# Redesigning a Minibinder for an Mth938-like Domain-Containing Protein

Our target is an Mth938-like domain-containing protein from Gammaproteobacteria, and the sequence shown may be just one domain of it.

Target sequence: MKFSQETFSDANYIHAYDSQAIVVRDKNNLELHKLHTDLILTAGQIITDWKINQIFDIPVSDIDFLMSLDPEVLIITTGSNHHFLPPQLLVQFSEKSIGVECMSLGAACRTYNLLIAEGRRVVLLASFD

Starting binder, our first baseline: RRLPRLAGLDDRELPDAMKELGDAFARDSPRGQLRFDPRDPEDIEVFRVVREYVVERAALEAR

The two are predicted to dock like this:
Amino acid sequence: MKFSQETFSDANYIHAYDSQAIVVRDKNNLELHKLHTDLILTAGQIITDWKINQIFDIPVSDIDFLMSLDPEVLIITTGSNHHFLPPQLLVQFSEKSIGVECMSLGAACRTYNLLIAEGRRVVLLASFD
Amino acid sequence: RRLPRLAGLDDRELPDAMKELGDAFARDSPRGQLRFDPRDPEDIEVFRVVREYVVERAALEAR
Repeated sequence: MKFSQETFSDANYIHAYDSQAIVVRDKNNLELHKLHTDLILTAGQIITDWKINQIFDIPVSDIDFLMSLDPEVLIITTGSNHHFLPPQLLVQFSEKSIGVECMSLGAACRTYNLLIAEGRRVVLLASFD
Repeated sequence: RRLPRLAGLDDRELPDAMKELGDAFARDSPRGQLRFDPRDPEDIEVFRVVREYVVERAALEAR
């Protein structure tokens, strides 16, 4: 389990992570949540009742939901080296000036914390193998 | 594929650019020692995205 050194009280923050889990410090009560399932993480929300399909078959309603979270950047990590995003999905986000970054789990967690610390609006989509 | 976000930086410039970004973060965070190894693929991933959204996009959006 890798641990993050920085703590930011006004946002959900990734405290630790490994290949099977992300530990989030909840901004509201500073509790640590060890999350093992598909999740959406933002500065203000921890969403665990959302499923990321293995092939990224994201229906229009889920895209609208992600847009409603007001991201500047969508960071996607699936724990797999063999995922591809459909080109039409990338175009939809690009038309709204939303960046899409597919990253390894460790890079995604570190990037999320750094961008949150700089006040950027980040949506992290994570799934685990 | 096309890589427009890489246009301002080649592999030879990467070590110095990484050090500069890491030093900027360390100065702003008393306990945050942010180091990037230009030979570590994970560090390269982190550096490219952080530079894009902290330095380049944030500067443009502030206008």

Every structure and every binding outcome in this talk is computed, not measured, so please hear them as model predictions and not as experimental findings.

## Trial 1: F25V + V54S

We flag F25V + V54S as probably looser than the running best. The baseline stays as it is. In the binder's first helix, F25 packs on the target's L114 and E118; V25 keeps only L114. In the second helix, V54 packs on E118, and S54 hydrogen-bonds to it instead. The modelled pose also shifts, which blurs the comparison. One likely factor is that V is smaller than F and has no aromatic ring to cover this patch.

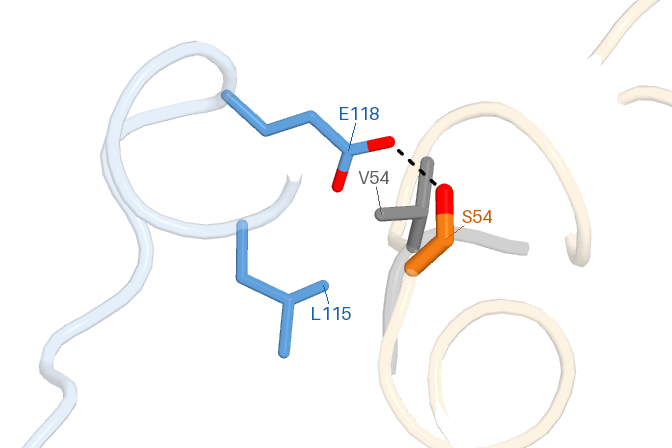
Close-up of V54S with target residues L115 and E118; the old side chain is gray, the new one orange and the target blue. Throughout, dashed lines are the polar contacts of just the one model drawn; the text counts only contacts that most of the models share.

## Trial 2: F25S + E42V + A58D

Binding to the target under F25S + E42V + A58D is predicted to be badly impaired, and the baseline stands. Before the change, F25 packs on target L114 and E118, while E42, on helix 2, packs on G106 and A107 and forms a salt bridge with R110. A58, further along that helix, has no steady contact. The model can't place this variant reliably, so there are no new contacts to read. S25 is small and polar, probably a poor stand-in for an aromatic ring.

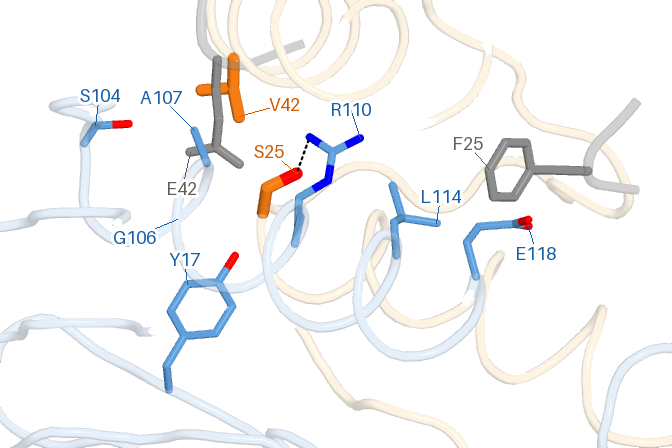
Close-up of E42V and F25S with target residues Y17, S104, G106, A107, R110, L114 and E118.

## Trial 3: E42Y + Y53L

E42Y + Y53L, compared with the running best, is predicted to reduce affinity for the target by a wide margin. We keep the baseline. Here E42 gives up its charge, and with it the means to pair with target R110. Y53, in the middle of helix 2, packs on the target's V73, G99, E101 and L115 and hydrogen-bonds to E101. Again the variant has no trustworthy pose. L53 is smaller and lacks the ring, so it probably fills that site less well, though the trial can't separate the two substitutions.

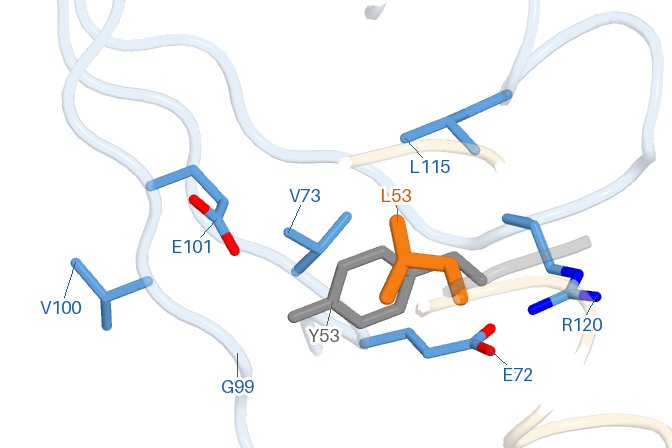
Close-up of Y53L with target residues E72, V73, G99, V100, E101, L115 and R120.

## Trial 4: D43L + R57K

For the D43L + R57K variant, the predicted binding affinity declines sharply, and the baseline is unchanged. Binder D43, on helix 2, forms a salt bridge with target R110. R57, lower on the same helix, only grazes E72, S97 and G99, and K57 keeps its positive charge. The model is unsure where this variant docks. The likelier problem is L43, which has no negative charge to offer R110.

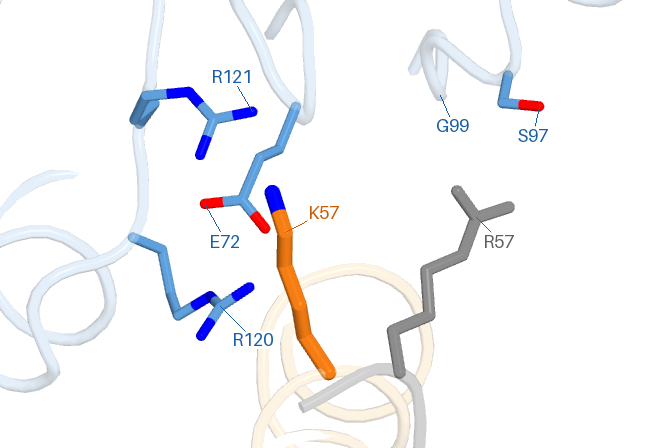
Close-up of R57K, with the variant laid onto the earlier design's pose, and target residues E72, S97, G99, R120 and R121.

## Trial 5: D43S + E45F + V54Y

Flagging D43S + E45F + V54Y: probably much looser than the running best. Nothing is carried forward. All three positions lie on helix 2. E45 hydrogen-bonds to target S104, both side chain and backbone, and packs on A107; F45 has no polar group to do the same. V54 packs on E118. The new arrangement is too uncertain to interpret contact by contact, but S43, like L43 before it, removes the charge that pairs with R110, and that probably hurts.

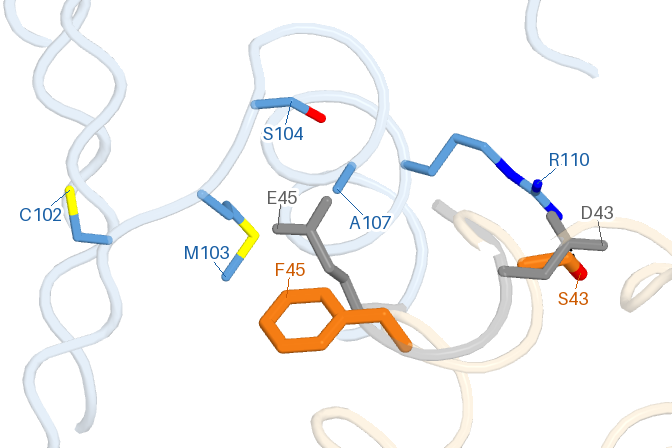
Close-up of E45F and D43S with target residues C102, M103, S104, A107 and R110.

## Trial 6: L34A + E42K

Binding to the target under L34A + E42K is predicted to be severely impaired, so the baseline holds. L34 sits in the loop between the binder's helices and packs on target L114; A34 is a much smaller greasy group. E42 carries the salt bridge to R110. With no dependable pose we can't list what replaces these contacts. Still, K42 would bring a positive charge towards the positive R110, a plausible source of repulsion.

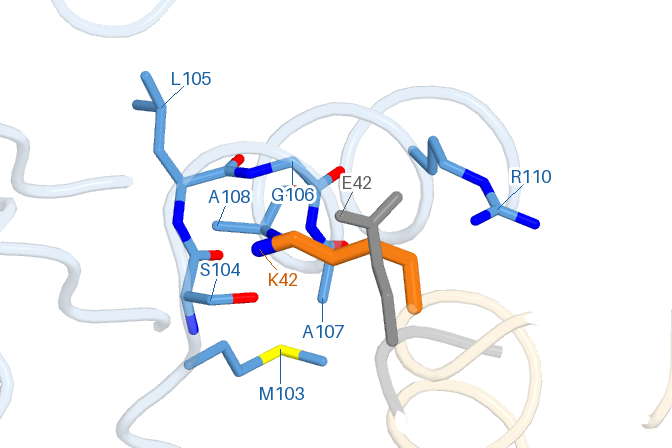
Close-up of E42K, with the variant laid onto the earlier design's pose, and target residues M103, S104, L105, G106, A107, A108 and R110.

## Trial 7: F25H + E42W

F25H + E42W, compared with the running best, is predicted to enhance affinity for the target. Both substitutions are carried forward. H25 now packs on target N113 in place of L114 and E118. W42 only brushes A107 and R110, and the salt bridge is gone. Elsewhere L34 loses L114 and E45 loses its hydrogen bonds to S104. But the pose shifts, and near the binder's start the backbones of L6 and A7 hydrogen-bond to target E118, with L6 packing there too. The gain may come from this new docking more than from W42 itself.

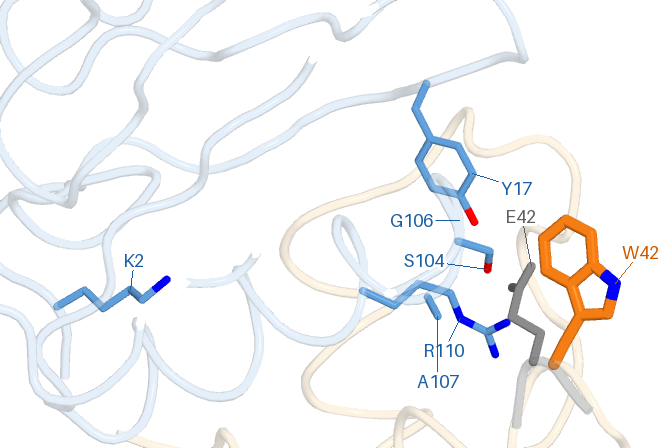
Close-up of E42W with target residues K2, Y17, S104, G106, A107 and R110.

## Trial 8: R31E + W42E + E45Q

For the R31E + W42E + E45Q variant, the predicted binding affinity improves, and this becomes the baseline. Position 42 returns to E, which forms a salt bridge with target R110 and a hydrogen bond to S104. Q45 hydrogen-bonds to E101 and to the backbone of C102, and packs on M103, where E45 had only a light touch. E31, in the loop, makes no steady contact. Y53 loses its hydrogen bond to and packing on E101. The restored pairing of opposite charges at R110 probably helps, but the three substitutions come as a package.

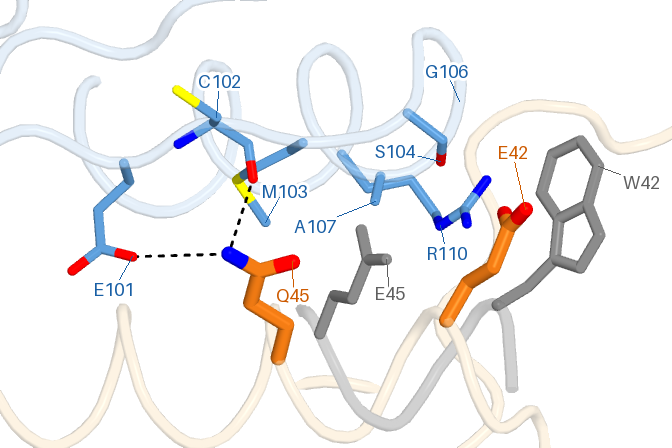
Close-up of W42E and E45Q with target residues E101, C102, M103, S104, G106, A107 and R110.

## Trial 9: R1M + L34F + R57S

We flag R1M + L34F + R57S as probably looser than the running best, and we leave the baseline alone. F34 keeps L34's packing on target I14, H15, Y17 and C109 and adds R110. Position 1 touches nothing steadily in either version. R57 has a salt bridge with E72 and packs on R120; S57 merely grazes R120. H25 also loses its packing on Y13 and N113. S57 is probably too short, and has no charge, to replace what R57 does.

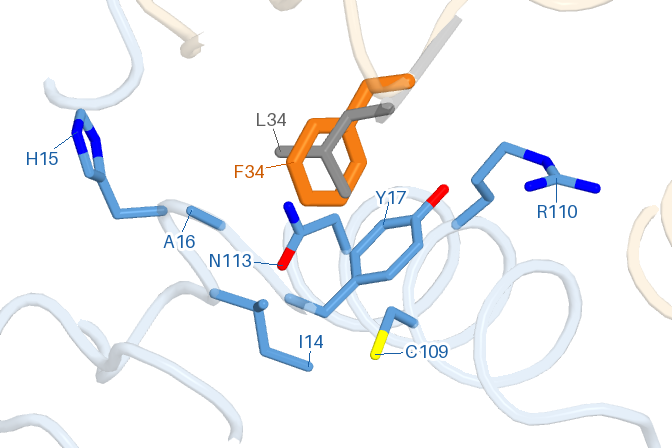
Close-up of L34F with target residues I14, H15, A16, Y17, C109, R110 and N113.

## Trial 10: G22F + E42D

Binding to the target under G22F + E42D is predicted to be strongly impaired. The baseline remains. F22, on helix 1, gains packing on target R110 and L114, yet that doesn't rescue the variant. D42 keeps the hydrogen bond to S104 but loses the salt bridge with R110. D43 stops packing on R110, and Y53's backbone loses its hydrogen bond to R120. D has the same charge as E on a shorter side chain, so it may simply not reach R110.

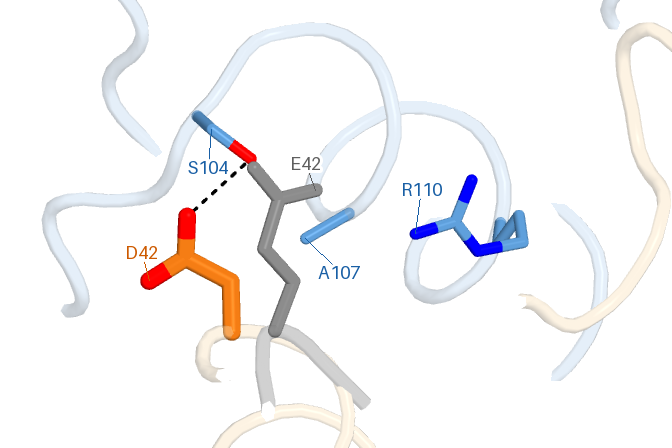
Close-up of E42D with target residues S104, A107 and R110.

## Trial 11: Q45H + Y53L + V54Y

Q45H + Y53L + V54Y, compared with the running best, is predicted to reduce affinity for the target considerably; the baseline stays. H45 keeps the packing on target M103 but drops the hydrogen bonds to E101 and the C102 backbone. L53 still packs on V73 and L115 but loses G99 and the backbone hydrogen bond to R120. Y54 exchanges L115 for R120 while keeping E118. R48 also loses its salt bridge with E101. The smaller L53 probably covers less of the target than Y53, though we can't say how much of the drop it explains.

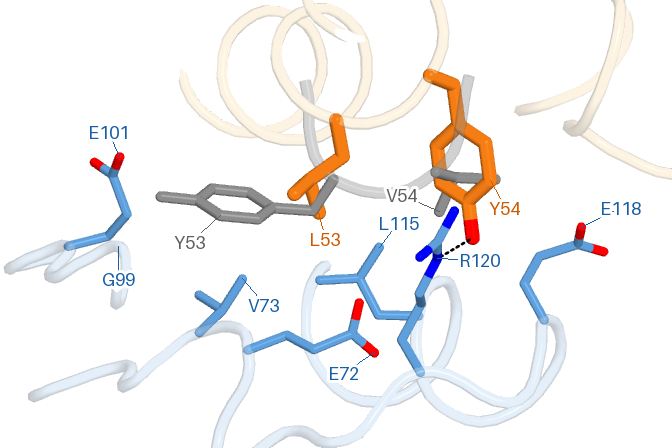
Close-up of Y53L and V54Y with target residues E72, V73, G99, E101, L115, E118 and R120.

## Trial 12: G32A + V46A

For the G32A + V46A variant, the predicted binding affinity declines steeply, so neither substitution is kept. A32, in the loop, lightly touches target H15 and A16. On helix 2, V46 packs on A107, whereas A46 only skims M103 and T111. F36 gains packing on R110, but D43 loses its own packing there and H25 lets go of Y13. The smaller A46 probably leaves the greasy surface around A107 less well covered.

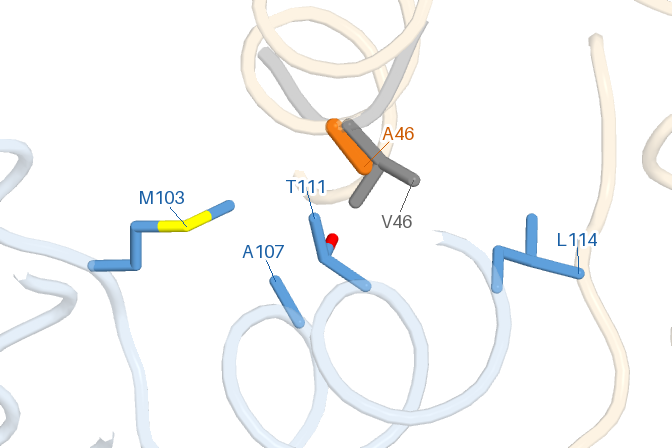
Close-up of V46A with target residues M103, A107, T111 and L114.

## Trial 13: R5E + Q33R + V46I

Flagging R5E + Q33R + V46I: probably far looser than the running best, with the baseline unchanged. I46 keeps target A107 and adds packing on R110 and T111. R33, in the loop, retains its contacts with Y17 but loses a backbone hydrogen bond to R110. E5, near the binder's start, now packs on target K2 and shares a backbone hydrogen bond with it, where R5 lightly touches E118. Q45 loses its hydrogen bond to E101. These contacts, gains and losses together, don't clearly explain so large a drop.

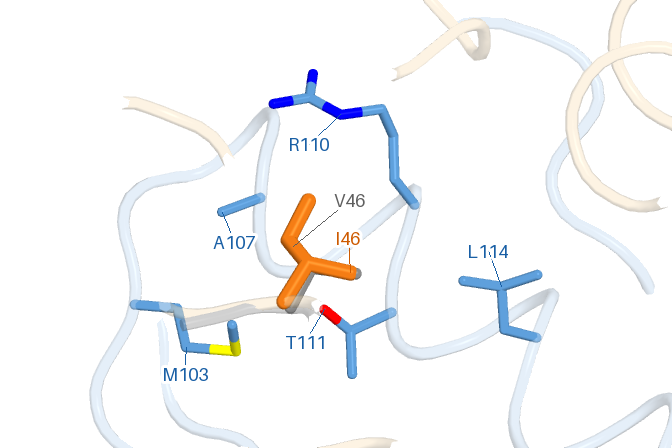
Close-up of V46I with target residues M103, A107, R110, T111 and L114.

## Trial 14: S29L + D43W

Binding to the target under S29L + D43W is predicted to be greatly impaired, and we stay with the baseline. L29, just after helix 1, gains packing on target H15. W43 has no steady contact at all, where D43 packs on R110 and forms a salt bridge with it. L34 also loses I14 and H15, although Y53 regains E101. W is large but neutral, so it can't replace the charge pairing with R110, which is probably part of the loss.

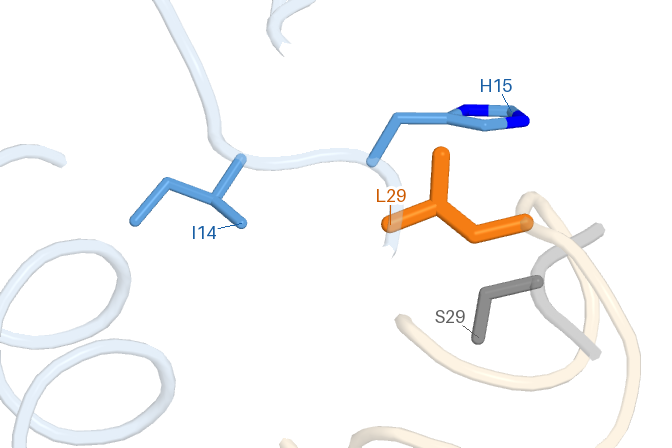
Close-up of S29L with target residues I14 and H15.

## Trial 15: L6N + R48N + E61D

L6N + R48N + E61D, compared with the running best, is predicted to reduce affinity for the target heavily. The baseline stands. N6 loses the backbone hydrogen bond to, and the packing on, target E118. N48 loses the salt bridge with E101. D61, near the end of helix 2, loses the salt bridge with R120. The pose moves as well, and H25 leaves Y13 and N113. N48 is neutral and can't pair with E101 as R48 does, a probable contributor among several.

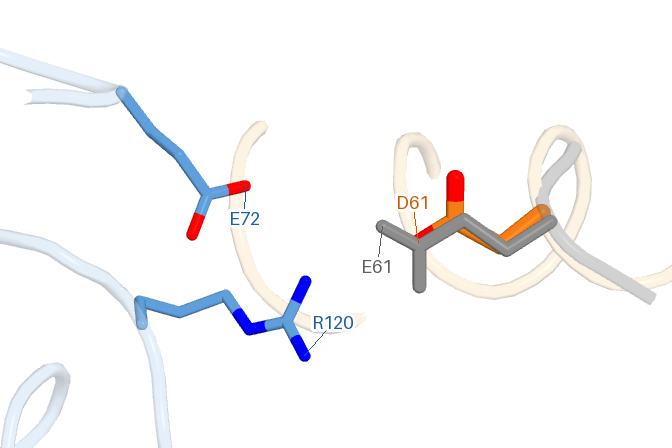
Close-up of E61D with target residues E72 and R120.

## Trial 16: P4R + E42D + A58M

For the P4R + E42D + A58M variant, the predicted binding affinity falls a long way, and the baseline is retained. R4 and M58 make no steady contact, where P4 and A58 lightly touch target E118 and R120. D42 once more holds S104 but not R110. R48 loses E101, and Y53 and R57 lose contacts with R120. As before, the shorter reach of D is a reasonable suspect, but not an isolated one.

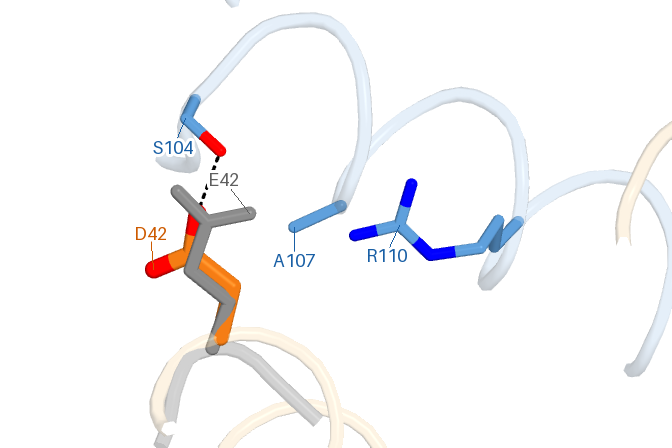
Close-up of E42D with target residues S104, A107 and R110.

## Trial 17: L3K + E52R + R57Y

We flag L3K + E52R + R57Y as probably indistinguishable from the running best, so the baseline isn't replaced. E52, on helix 2, sits near target E101, like charge near like; R52 forms a salt bridge with it. Meanwhile R48 loses its own salt bridge with E101, and Q45 its hydrogen bond. Y57 gives up the salt bridge with E72 but packs on both E72 and R120. K3 adds no steady contact. The new pairing at E101 probably just offsets the lost one.

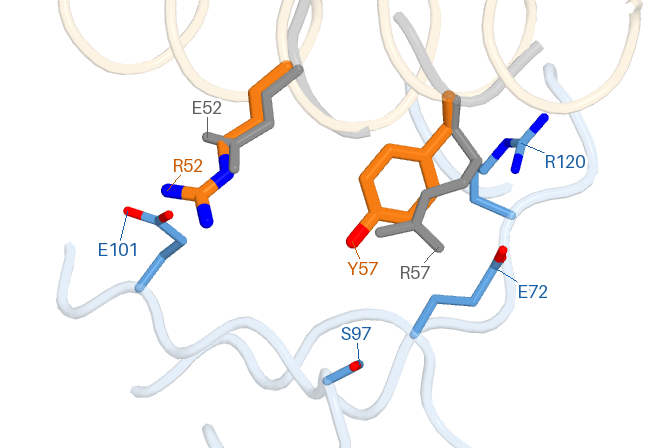
Close-up of R57Y and E52R with target residues E72, S97, E101 and R120.

## Trial 18: R27H + R48I + A58K

Binding to the target under R27H + R48I + A58K is predicted to be impaired, and the baseline persists. K58 gains a hydrogen bond to the backbone of target E118, but its positive charge lies near that of R120. I48 loses the salt bridge with E101, and R57 loses the one with E72. Position 27 has no steady contact before or after. I48 is uncharged, so it can't pair with E101, which probably costs something.

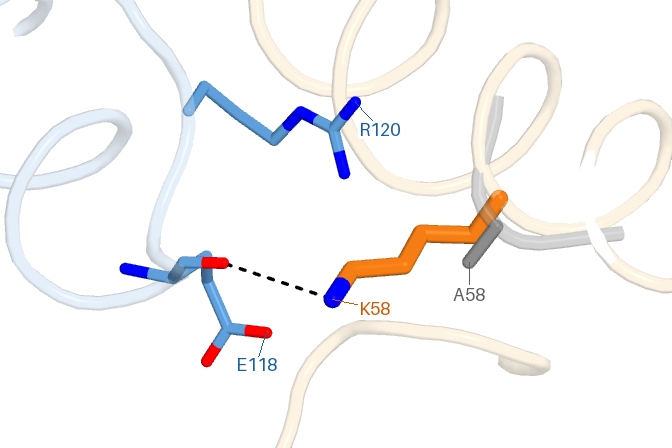
Close-up of A58K with target residues E118 and R120.

## Trial 19: D16A + H25F + L60R

D16A + H25F + L60R, compared with the running best, is predicted to enhance affinity for the target, and it becomes the new baseline. F25 keeps H25's packing on target Y13 and N113 and adds F8. Positions 16 and 60 have no steady contact in either version. Nearby, binder D28 gains a salt bridge with target R25, S29 hydrogen-bonds to the backbone of H15, and P30 packs on H15. The greasier F probably suits F8 and Y13 better than H does, though the other two substitutions aren't ruled out as contributors.

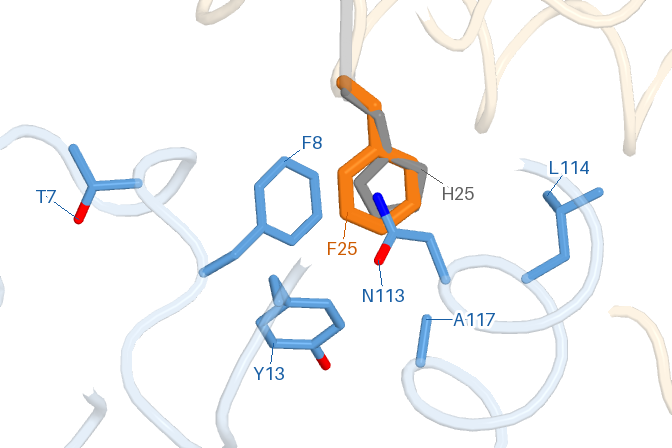
Close-up of H25F with target residues T7, F8, Y13, N113, L114 and A117.

## The Final Design

Trial 19 gives the best design overall, predicted to bind far better than the start. Positions 25 and 42 are back to their original F and E, so it differs from the start only by D16A, R31E, E45Q and L60R.

Final binder sequence: RRLPRLAGLDDRELPAAMKELGDAFARDSPEGQLRFDPRDPEDIQVFRVVREYVVERAAREAR

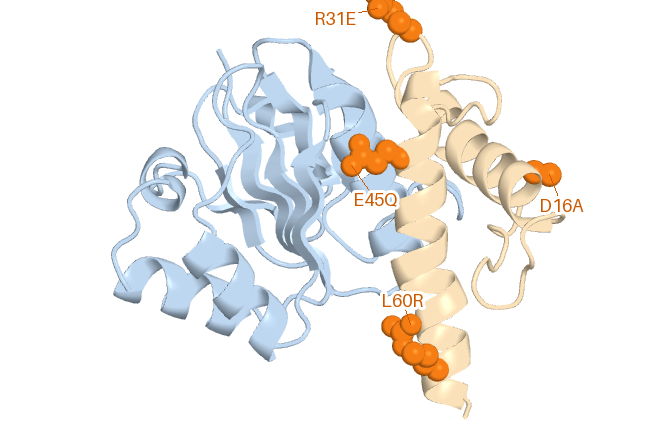
The whole final complex, with the target pale blue, the binder pale orange and the side chains that differ from the start as orange spheres.

## What This Target Wants from a Binder

The predictions favor opposite charges around target R110. Keep D at binder position 43: L, S and W all accompany large predicted losses. E at 42 fits too, reaching R110 and S104, while D falls short twice. W42 appears in one improved variant, so E isn't an absolute requirement.

Around target E101, the predictions favor a positive charge, from R48 or perhaps R52, and a hydrogen-bonding Q45. Further along, R57 can pair with E72, though Y57 seems tolerated where S57 does not. E61 is worth keeping opposite R120.

Greasy contacts matter as well. The predictions favor an aromatic side chain at 25, F above all, against F8 and Y13; Y at 53 over L; and V at 46 over A, with I also in a losing set. L34 serves the strand around I14 to Y17, and L6 serves E118.

What to avoid, then, is neutralizing 43, shortening 42, or shrinking 25, 46 and 53. Most substitutions travel in groups, so treat these as leanings to test one at a time.